Side-chain replacements in a nanobody against a phosphopantetheine-binding protein

The target is a phosphopantetheine-binding protein from Actinomycetes: MSVDVFAFLVDALKSMNYDTSSVTRETALGANGLELESLAVAEVSIQVEDAYGVRFDEDEAERLAMMTVGDLADEITARMGQK

The starting nanobody, numbered sequentially along its chain: EVQLVESGGGVVQPGGSLRLSCAASGFTLGDYSMYWYRQAAGIERELIASILRSGLTYYVDSVKGRFTISRDNSENTMYLQMNSLRAEDTGLYYCARVEVEPDPDYPPSENASIYWGQGTLVTVSS

All structures and binding effects described here are computed, not measured.

1. How does Ser50Glu, replacing a CDR2 serine that hydrogen-bonds to target Arg63 and Glu75, compare with the starting design? It probably matches it, and the start remains the working design. The glutamate forms a salt bridge with Arg63 but lies against the negative Glu75, so attraction and repulsion may cancel.

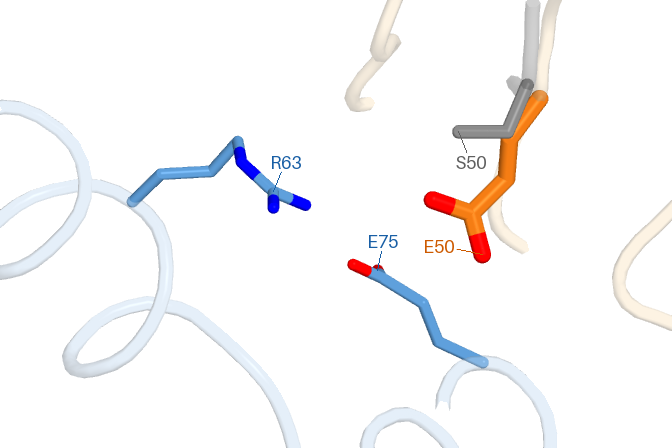
Ser50Glu beside target Arg63 and Glu75, with the old side chain gray, the new one orange and target residues blue. These views use one predicted model apiece and draw its polar contacts as dashes; a bond that most other predictions lack is treated as absent in the text.

2. Would you expect Ser33His, at a CDR1 position that only grazes target Asp71 and Asp74, to loosen the binder's hold? Yes, the predicted hold loosens greatly, and Ser33 stays. The variant cannot be placed reliably on the target; perhaps the ring is too bulky for the space beside the aspartates.

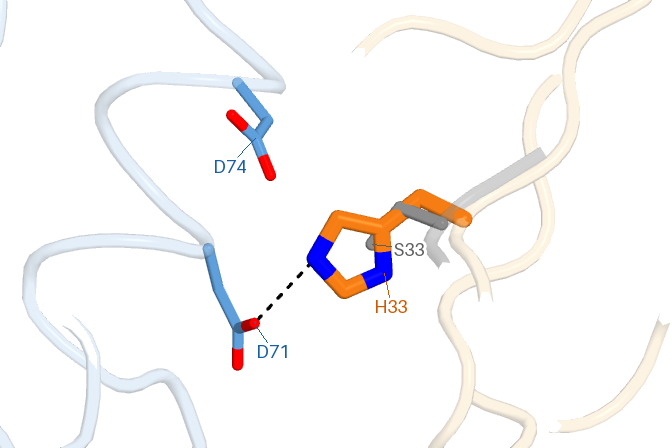
Ser33His with target Asp71 and Asp74.

3. What does Thr57Glu do to affinity, given that this CDR2 residue hydrogen-bonds to target Arg63 through its backbone? Predicted affinity holds steady, and Thr57 is retained. The backbone bond survives, probably because it needs no particular side chain. A new salt bridge between binder Lys64 and target Asp59 brings no evident net benefit.

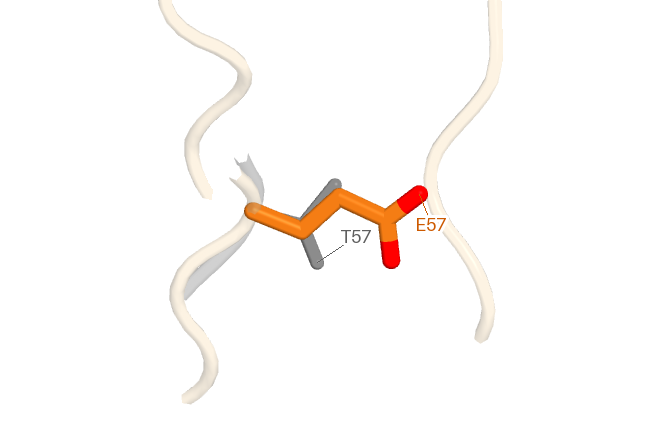
Thr57Glu, with no target residue near enough to draw.

4. Gain, loss or no change from Val98His, where the CDR3 valine rests against target Thr77? A large predicted loss, so the valine stays. No dependable binding arrangement emerges. A larger, polar ring may fit poorly where a compact hydrophobic side chain sat.

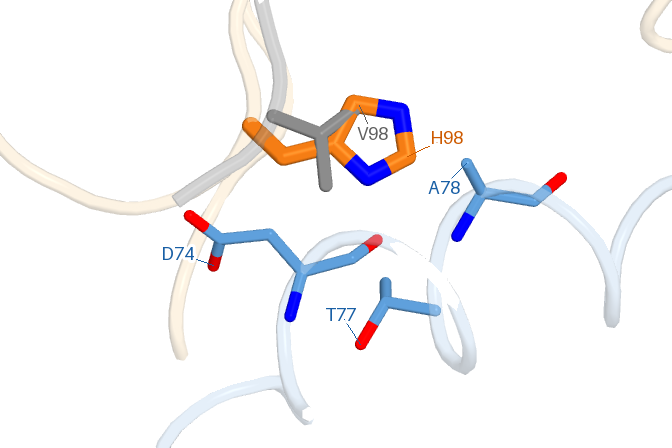
Val98His with target Asp74, Thr77 and Ala78.

5. In CDR2, Arg53 forms salt bridges with target Glu26 and Asp71 and a hydrogen bond with Thr68, while binder Tyr58 lies against target Glu60, Arg63 and Arg79. Is Arg53Leu with Tyr58Phe affinity-enhancing, affinity-reducing or neutral? Strongly affinity-reducing, by prediction, and neither is kept. The complex has no reliable model. Losing the arginine's charge is a plausible cause, but cannot be separated from losing the tyrosine's hydroxyl.

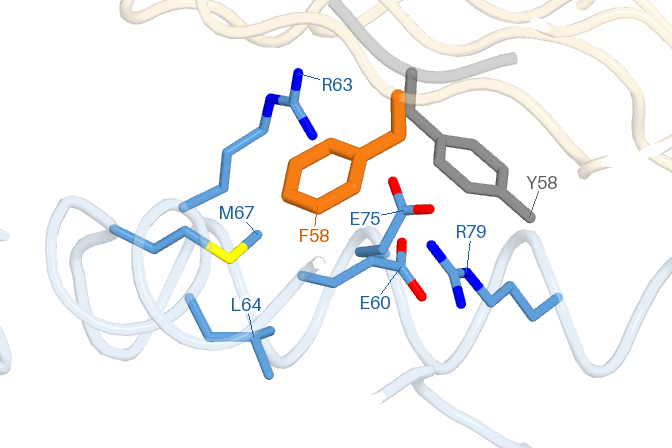
Tyr58Phe with target Glu60, Arg63, Leu64, Met67, Glu75 and Arg79.

6. At your best estimate, does Ser33Pro strengthen, weaken or preserve binding where the serine brushes target Asp71 and Asp74? It weakens it, by this estimate, and is set aside. Proline packs against Asp74 but cannot donate a hydrogen bond, which may make it a poor partner for the carboxylates.

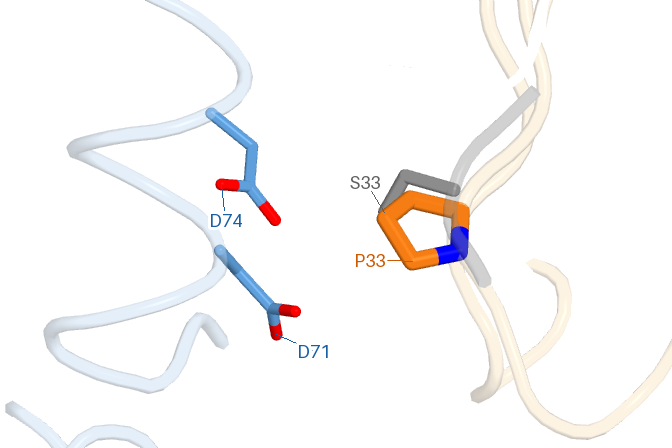
Ser33Pro with target Asp71 and Asp74.

7. How does Arg53Pro, replacing the arginine linked to target Glu26, Asp71 and Thr68, compare with the working design? It probably underperforms by a wide margin, and Arg53 stays. The binder finds no convincing position on the target. Proline both removes the positive charge and constrains the CDR2 backbone, and either could be responsible.

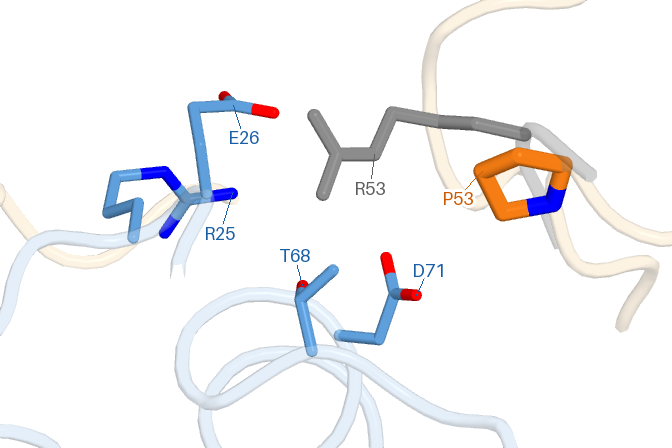
Arg53Pro with target Arg25, Glu26, Thr68 and Asp71.

8. In CDR2, Leu52 touches target Arg63 and Met67, while binder Arg53 pairs with target Glu26 and Asp71 near Arg25. Would you expect Leu52Tyr with Arg53Glu to loosen the hold? Yes, the modelled hold is far looser, and both are dropped. Tyr52 contacts target Met67 and Asp71 and hydrogen-bonds to Glu75; binder Glu53 pairs with target Arg25 but faces the like-charged Glu26. The binder shifts, losing the hydrogen bonds of its Ser50 and Thr57, so the new contacts apparently fail to repay the old.

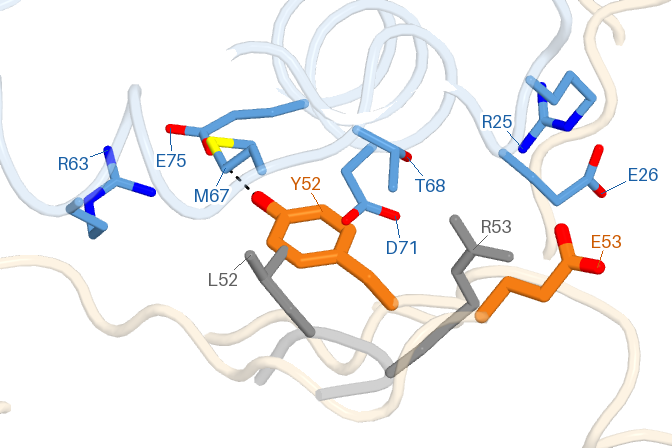
Leu52Tyr and Arg53Glu with target residues including Arg25, Glu26, Met67, Asp71 and Glu75.

9. In CDR3, Val98 touches target Thr77, while binder Val100 meets target Ala73 and hydrogen-bonds through its backbone to Arg25 and Asp74. What do Val98Ile and Val100Pro together do to affinity? They lower it in the model, so both valines stay. Ile98 reaches target Asp74, Thr77 and Ala78, but Pro100 loses the backbone bonds and only skims Arg25. Proline's missing amide hydrogen may contribute, though neither replacement is isolated.

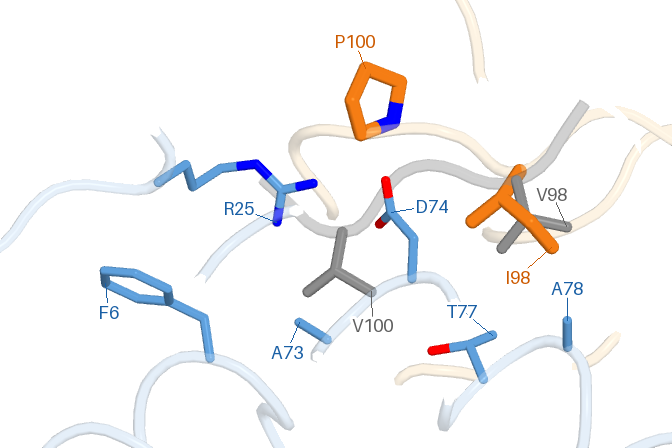
Val98Ile and Val100Pro with target Phe6, Arg25, Ala73, Asp74, Thr77 and Ala78.

10. Gain, loss or no change from Pro108Tyr, where the CDR3 proline scarcely reaches target Asp4? A predicted gain, and Tyr108 enters the working design. The tyrosine lies against target Ala7, and binder Glu110 moves against Asp4 as binder Asn111 loses its hydrogen bond there. Added packing or a loop freed from proline's constraint could explain the gain.

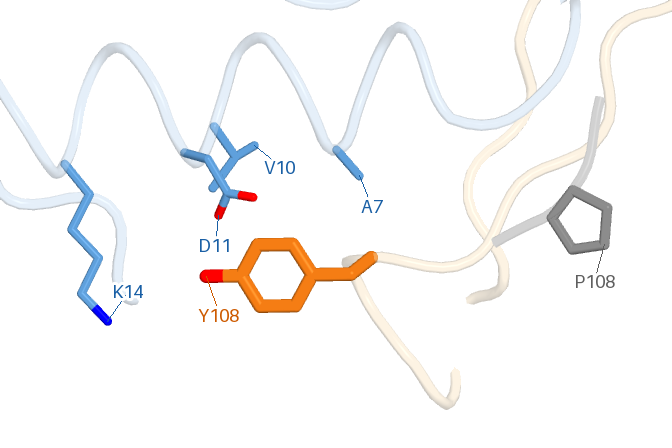
Pro108Tyr with target Ala7, Val10, Asp11 and Lys14, the old binder overlaid on the new pose.

11. Tyr35 in CDR1 rests on target Ala78, and binder Tyr58 on target Glu60, Arg63 and Arg79. How would you categorise the effect of Tyr35Arg with Tyr58Arg on affinity? Strongly reducing, by prediction, and both tyrosines remain. No trustworthy complex results. Lost aromatic packing and added positive charge near the target's arginines are both possible causes.

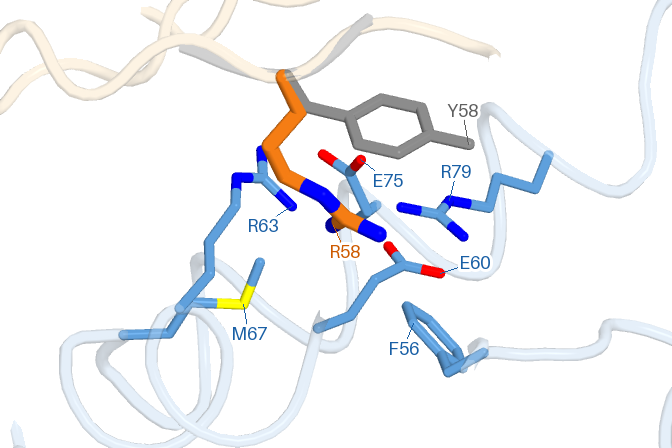
Tyr58Arg overlaid on the earlier design's pose, with target residues including Glu60, Arg63 and Arg79.

12. Could you estimate whether Ser33Asn strengthens, weakens or preserves binding, given the serine's faint contact with target Asp71 and Asp74? It strengthens it, by this estimate, and Asn33 joins Tyr108 in the working design. Asparagine hydrogen-bonds to both aspartates, although binder Arg53 loses its bond to target Thr68. The amide seems to offer reach that serine lacks and a donor that proline lacks, without histidine's bulk.

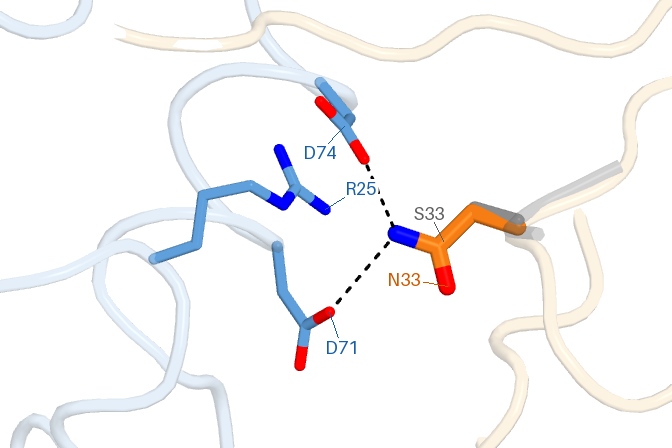
Ser33Asn with target Arg25, Asp71 and Asp74.

13. Binder Val98 now touches target Asp74 and Thr77, while binder Val100 meets target Ala73 and makes backbone bonds to Arg25 and Asp74. How does Val98Ile with Val100Thr compare with the working design? It probably underperforms, and is not carried forward. Ile98 packs against target Thr77 and Ala78, and Thr100 keeps the valine's contacts while adding hydrogen bonds to Asp74 and Thr77. These contacts do not explain the decline.

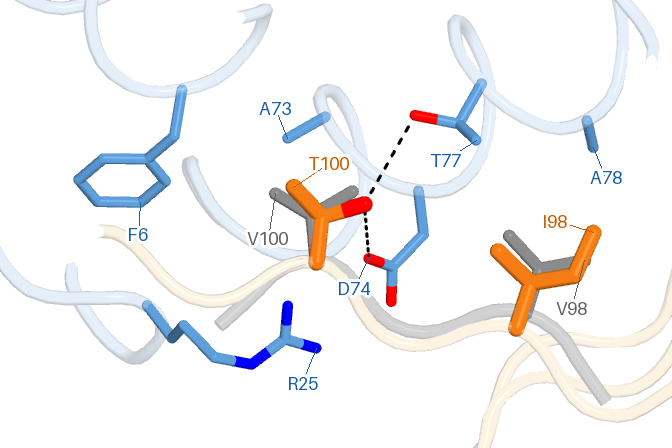
Val98Ile and Val100Thr with target Phe6, Arg25, Ala73, Asp74, Thr77 and Ala78.

14. Would you expect Val100Trp to loosen the hold, where the valine sits on target Ala73 with its backbone bonded to Arg25 and Asp74? Yes, the predicted hold loosens, and Val100 stays. Tryptophan leans on Arg25, but the backbone bonds vanish and binder Pro102 leaves target Phe6 and Arg25. The large ring probably displaces this stretch of CDR3.

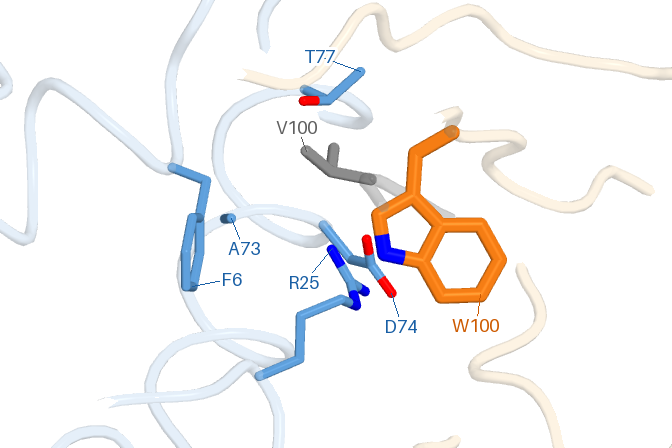
Val100Trp with target Phe6, Arg25, Ala73, Asp74 and Thr77.

15. Asp31 in CDR1 has no lasting target contact, and Glu101 in CDR3 only brushes target Arg25. What do Asp31Ser and Glu101Arg together do to affinity? They raise the predicted affinity, and both enter the working design. Ser31 still has no stable partner, and Arg101 sits near the like-charged Arg25, so their own contacts do not explain the gain. Binder Arg53 regains its hydrogen bond to target Thr68, and a more positive binder may suit this acidic target, but neither replacement can be credited alone.

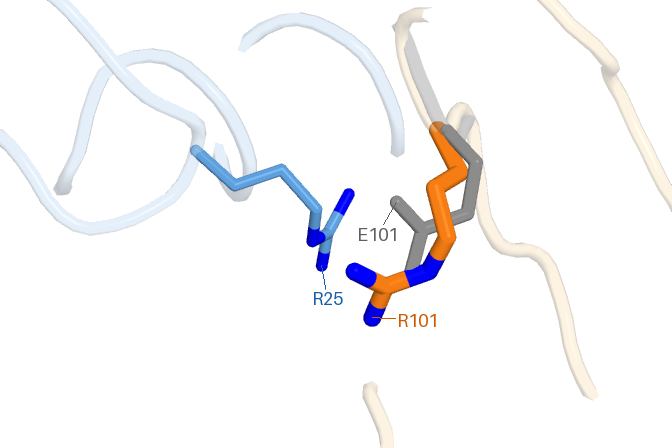
Glu101Arg with target Arg25.

16. Gain, loss or no change from Val98Thr, with the valine now nestled against target Asp74, Thr77 and Ala78? A large computed loss, so Val98 is retained. Threonine keeps only the Asp74 contact, and binder Arg53 loses its bond to target Thr68. Since threonine and valine are similar in shape, the site seems to need hydrophobic character as well as a suitable size.

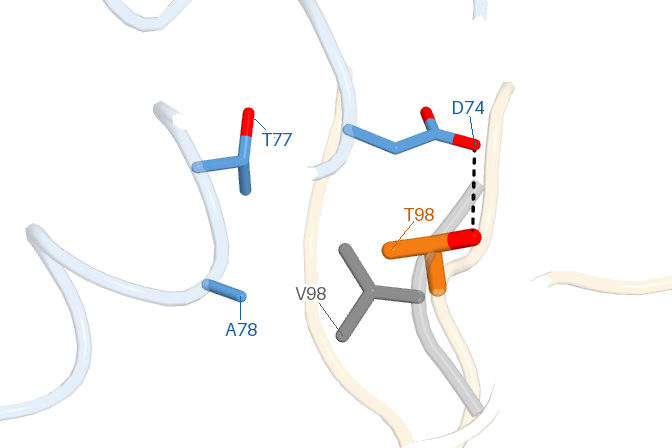
Val98Thr with target Asp74, Thr77 and Ala78.

17. Binder Asn33 hydrogen-bonds to target Asp71 and Asp74, while Glu110 in CDR3 lies against target Asp4 and bonds to the backbone of Val5, Phe6 and Ala7. Is Asn33Lys with Glu110Tyr affinity-enhancing, affinity-reducing or neutral? It is predicted to be sharply reducing, and both are dropped. The variant has no dependable placement. Glutamate probably caps the start of a target helix, which tyrosine would do poorly, and lysine may be too long for its site; their shares are unknown.

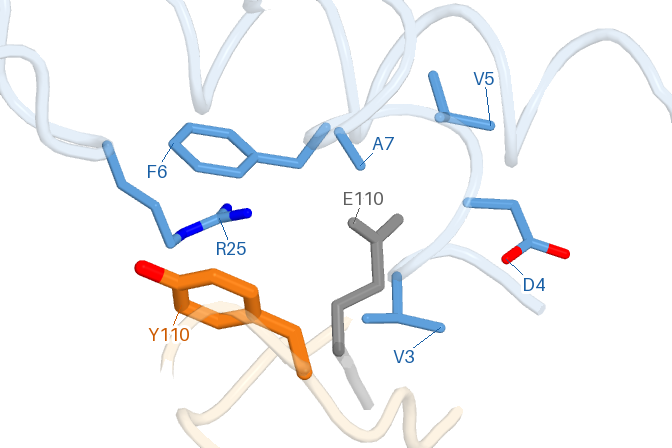
Glu110Tyr with target Val3, Asp4, Val5, Phe6, Ala7 and Arg25.

18. At your best estimate, does Tyr58Leu strengthen, weaken or preserve binding where the ring spans target Glu60, Arg63 and Arg79? It weakens it, by this estimate, and Tyr58 stays. Leucine touches target Arg63 and Met67, and the binder shifts, losing hydrogen bonds from its Ser50 and Arg53. A broad, flat ring probably supports those long target side chains better.

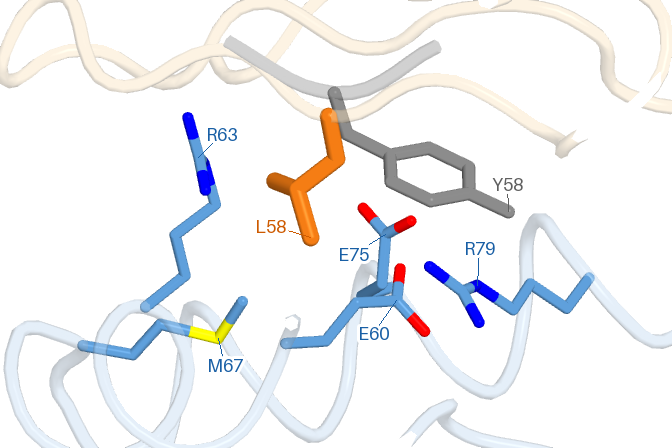
Tyr58Leu with target Glu60, Arg63, Met67, Glu75 and Arg79.

19. Binder Leu52 now rests on target Met67 and Asp71, and binder Glu110 bonds to the target backbone from Val5 to Ala7. How does Leu52Ser with Glu110Asp compare with the working design? It probably falls far short, and neither is kept. Ser52 makes no lasting contact, while Asp110 keeps the bonds to Val5 and Phe6, adds one to target Asp4 and misses Ala7. Shortening either side chain, or both, could account for the loss.

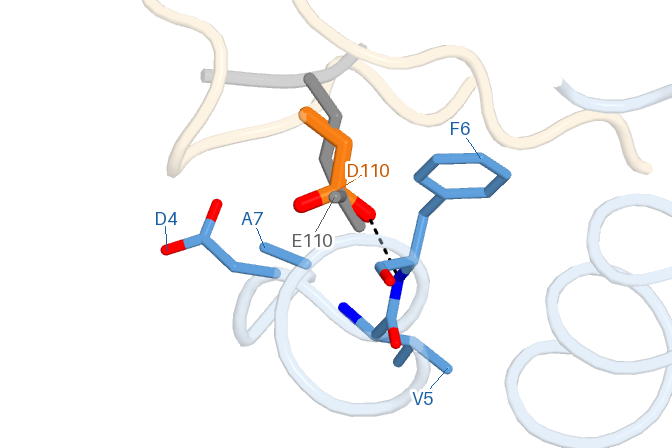
Glu110Asp with target Asp4, Val5, Phe6 and Ala7.

The best design carries Asp31Ser, Ser33Asn, Glu101Arg and Pro108Tyr, and is predicted to bind far better than the start, with a confidently modelled interface: EVQLVESGGGVVQPGGSLRLSCAASGFTLGSYNMYWYRQAAGIERELIASILRSGLTYYVDSVKGRFTISRDNSENTMYLQMNSLRAEDTGLYYCARVEVRPDPDYPYSENASIYWGQGTLVTVSS

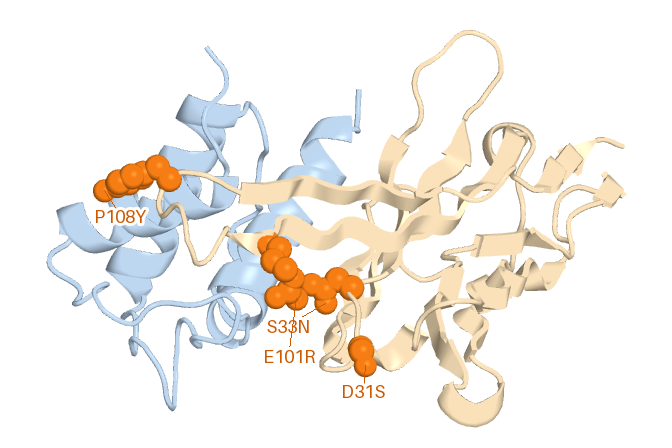
The final complex, with the target pale blue, the binder pale orange and side chains that differ from the start as orange spheres.

What does this target want from a binder? Around target Glu26, Asp71 and Asp74, the predictions favor a compact hydrogen-bond donor, asparagine, at binder position 33 and a positive arginine at 53. Along the target helix from Ala73 to Ala78, they favor small hydrophobic valines at binder positions 98 and 100, with the backbone of 100 free to bond to target Arg25 and Asp74. They also prefer an aromatic tyrosine to leucine at binder position 58, across target Glu60, Arg63 and Arg79.

The favored design also keeps binder Tyr35 on target Ala78, binder Leu52 on target Met67 and binder Glu110 at the helix beginning with target Val5, although these were only changed in pairs. Binder Tyr108 and the Ser31–Arg101 combination may help indirectly, since even the tyrosine has no steady target contact in the final model.

The predictions disfavor histidine or proline at binder position 33, proline at 53, polar residues at 98 and bulk at 100. Nor do they reward every added salt bridge or hydrogen bond, particularly one that comes with a like charge nearby or displaces existing contacts.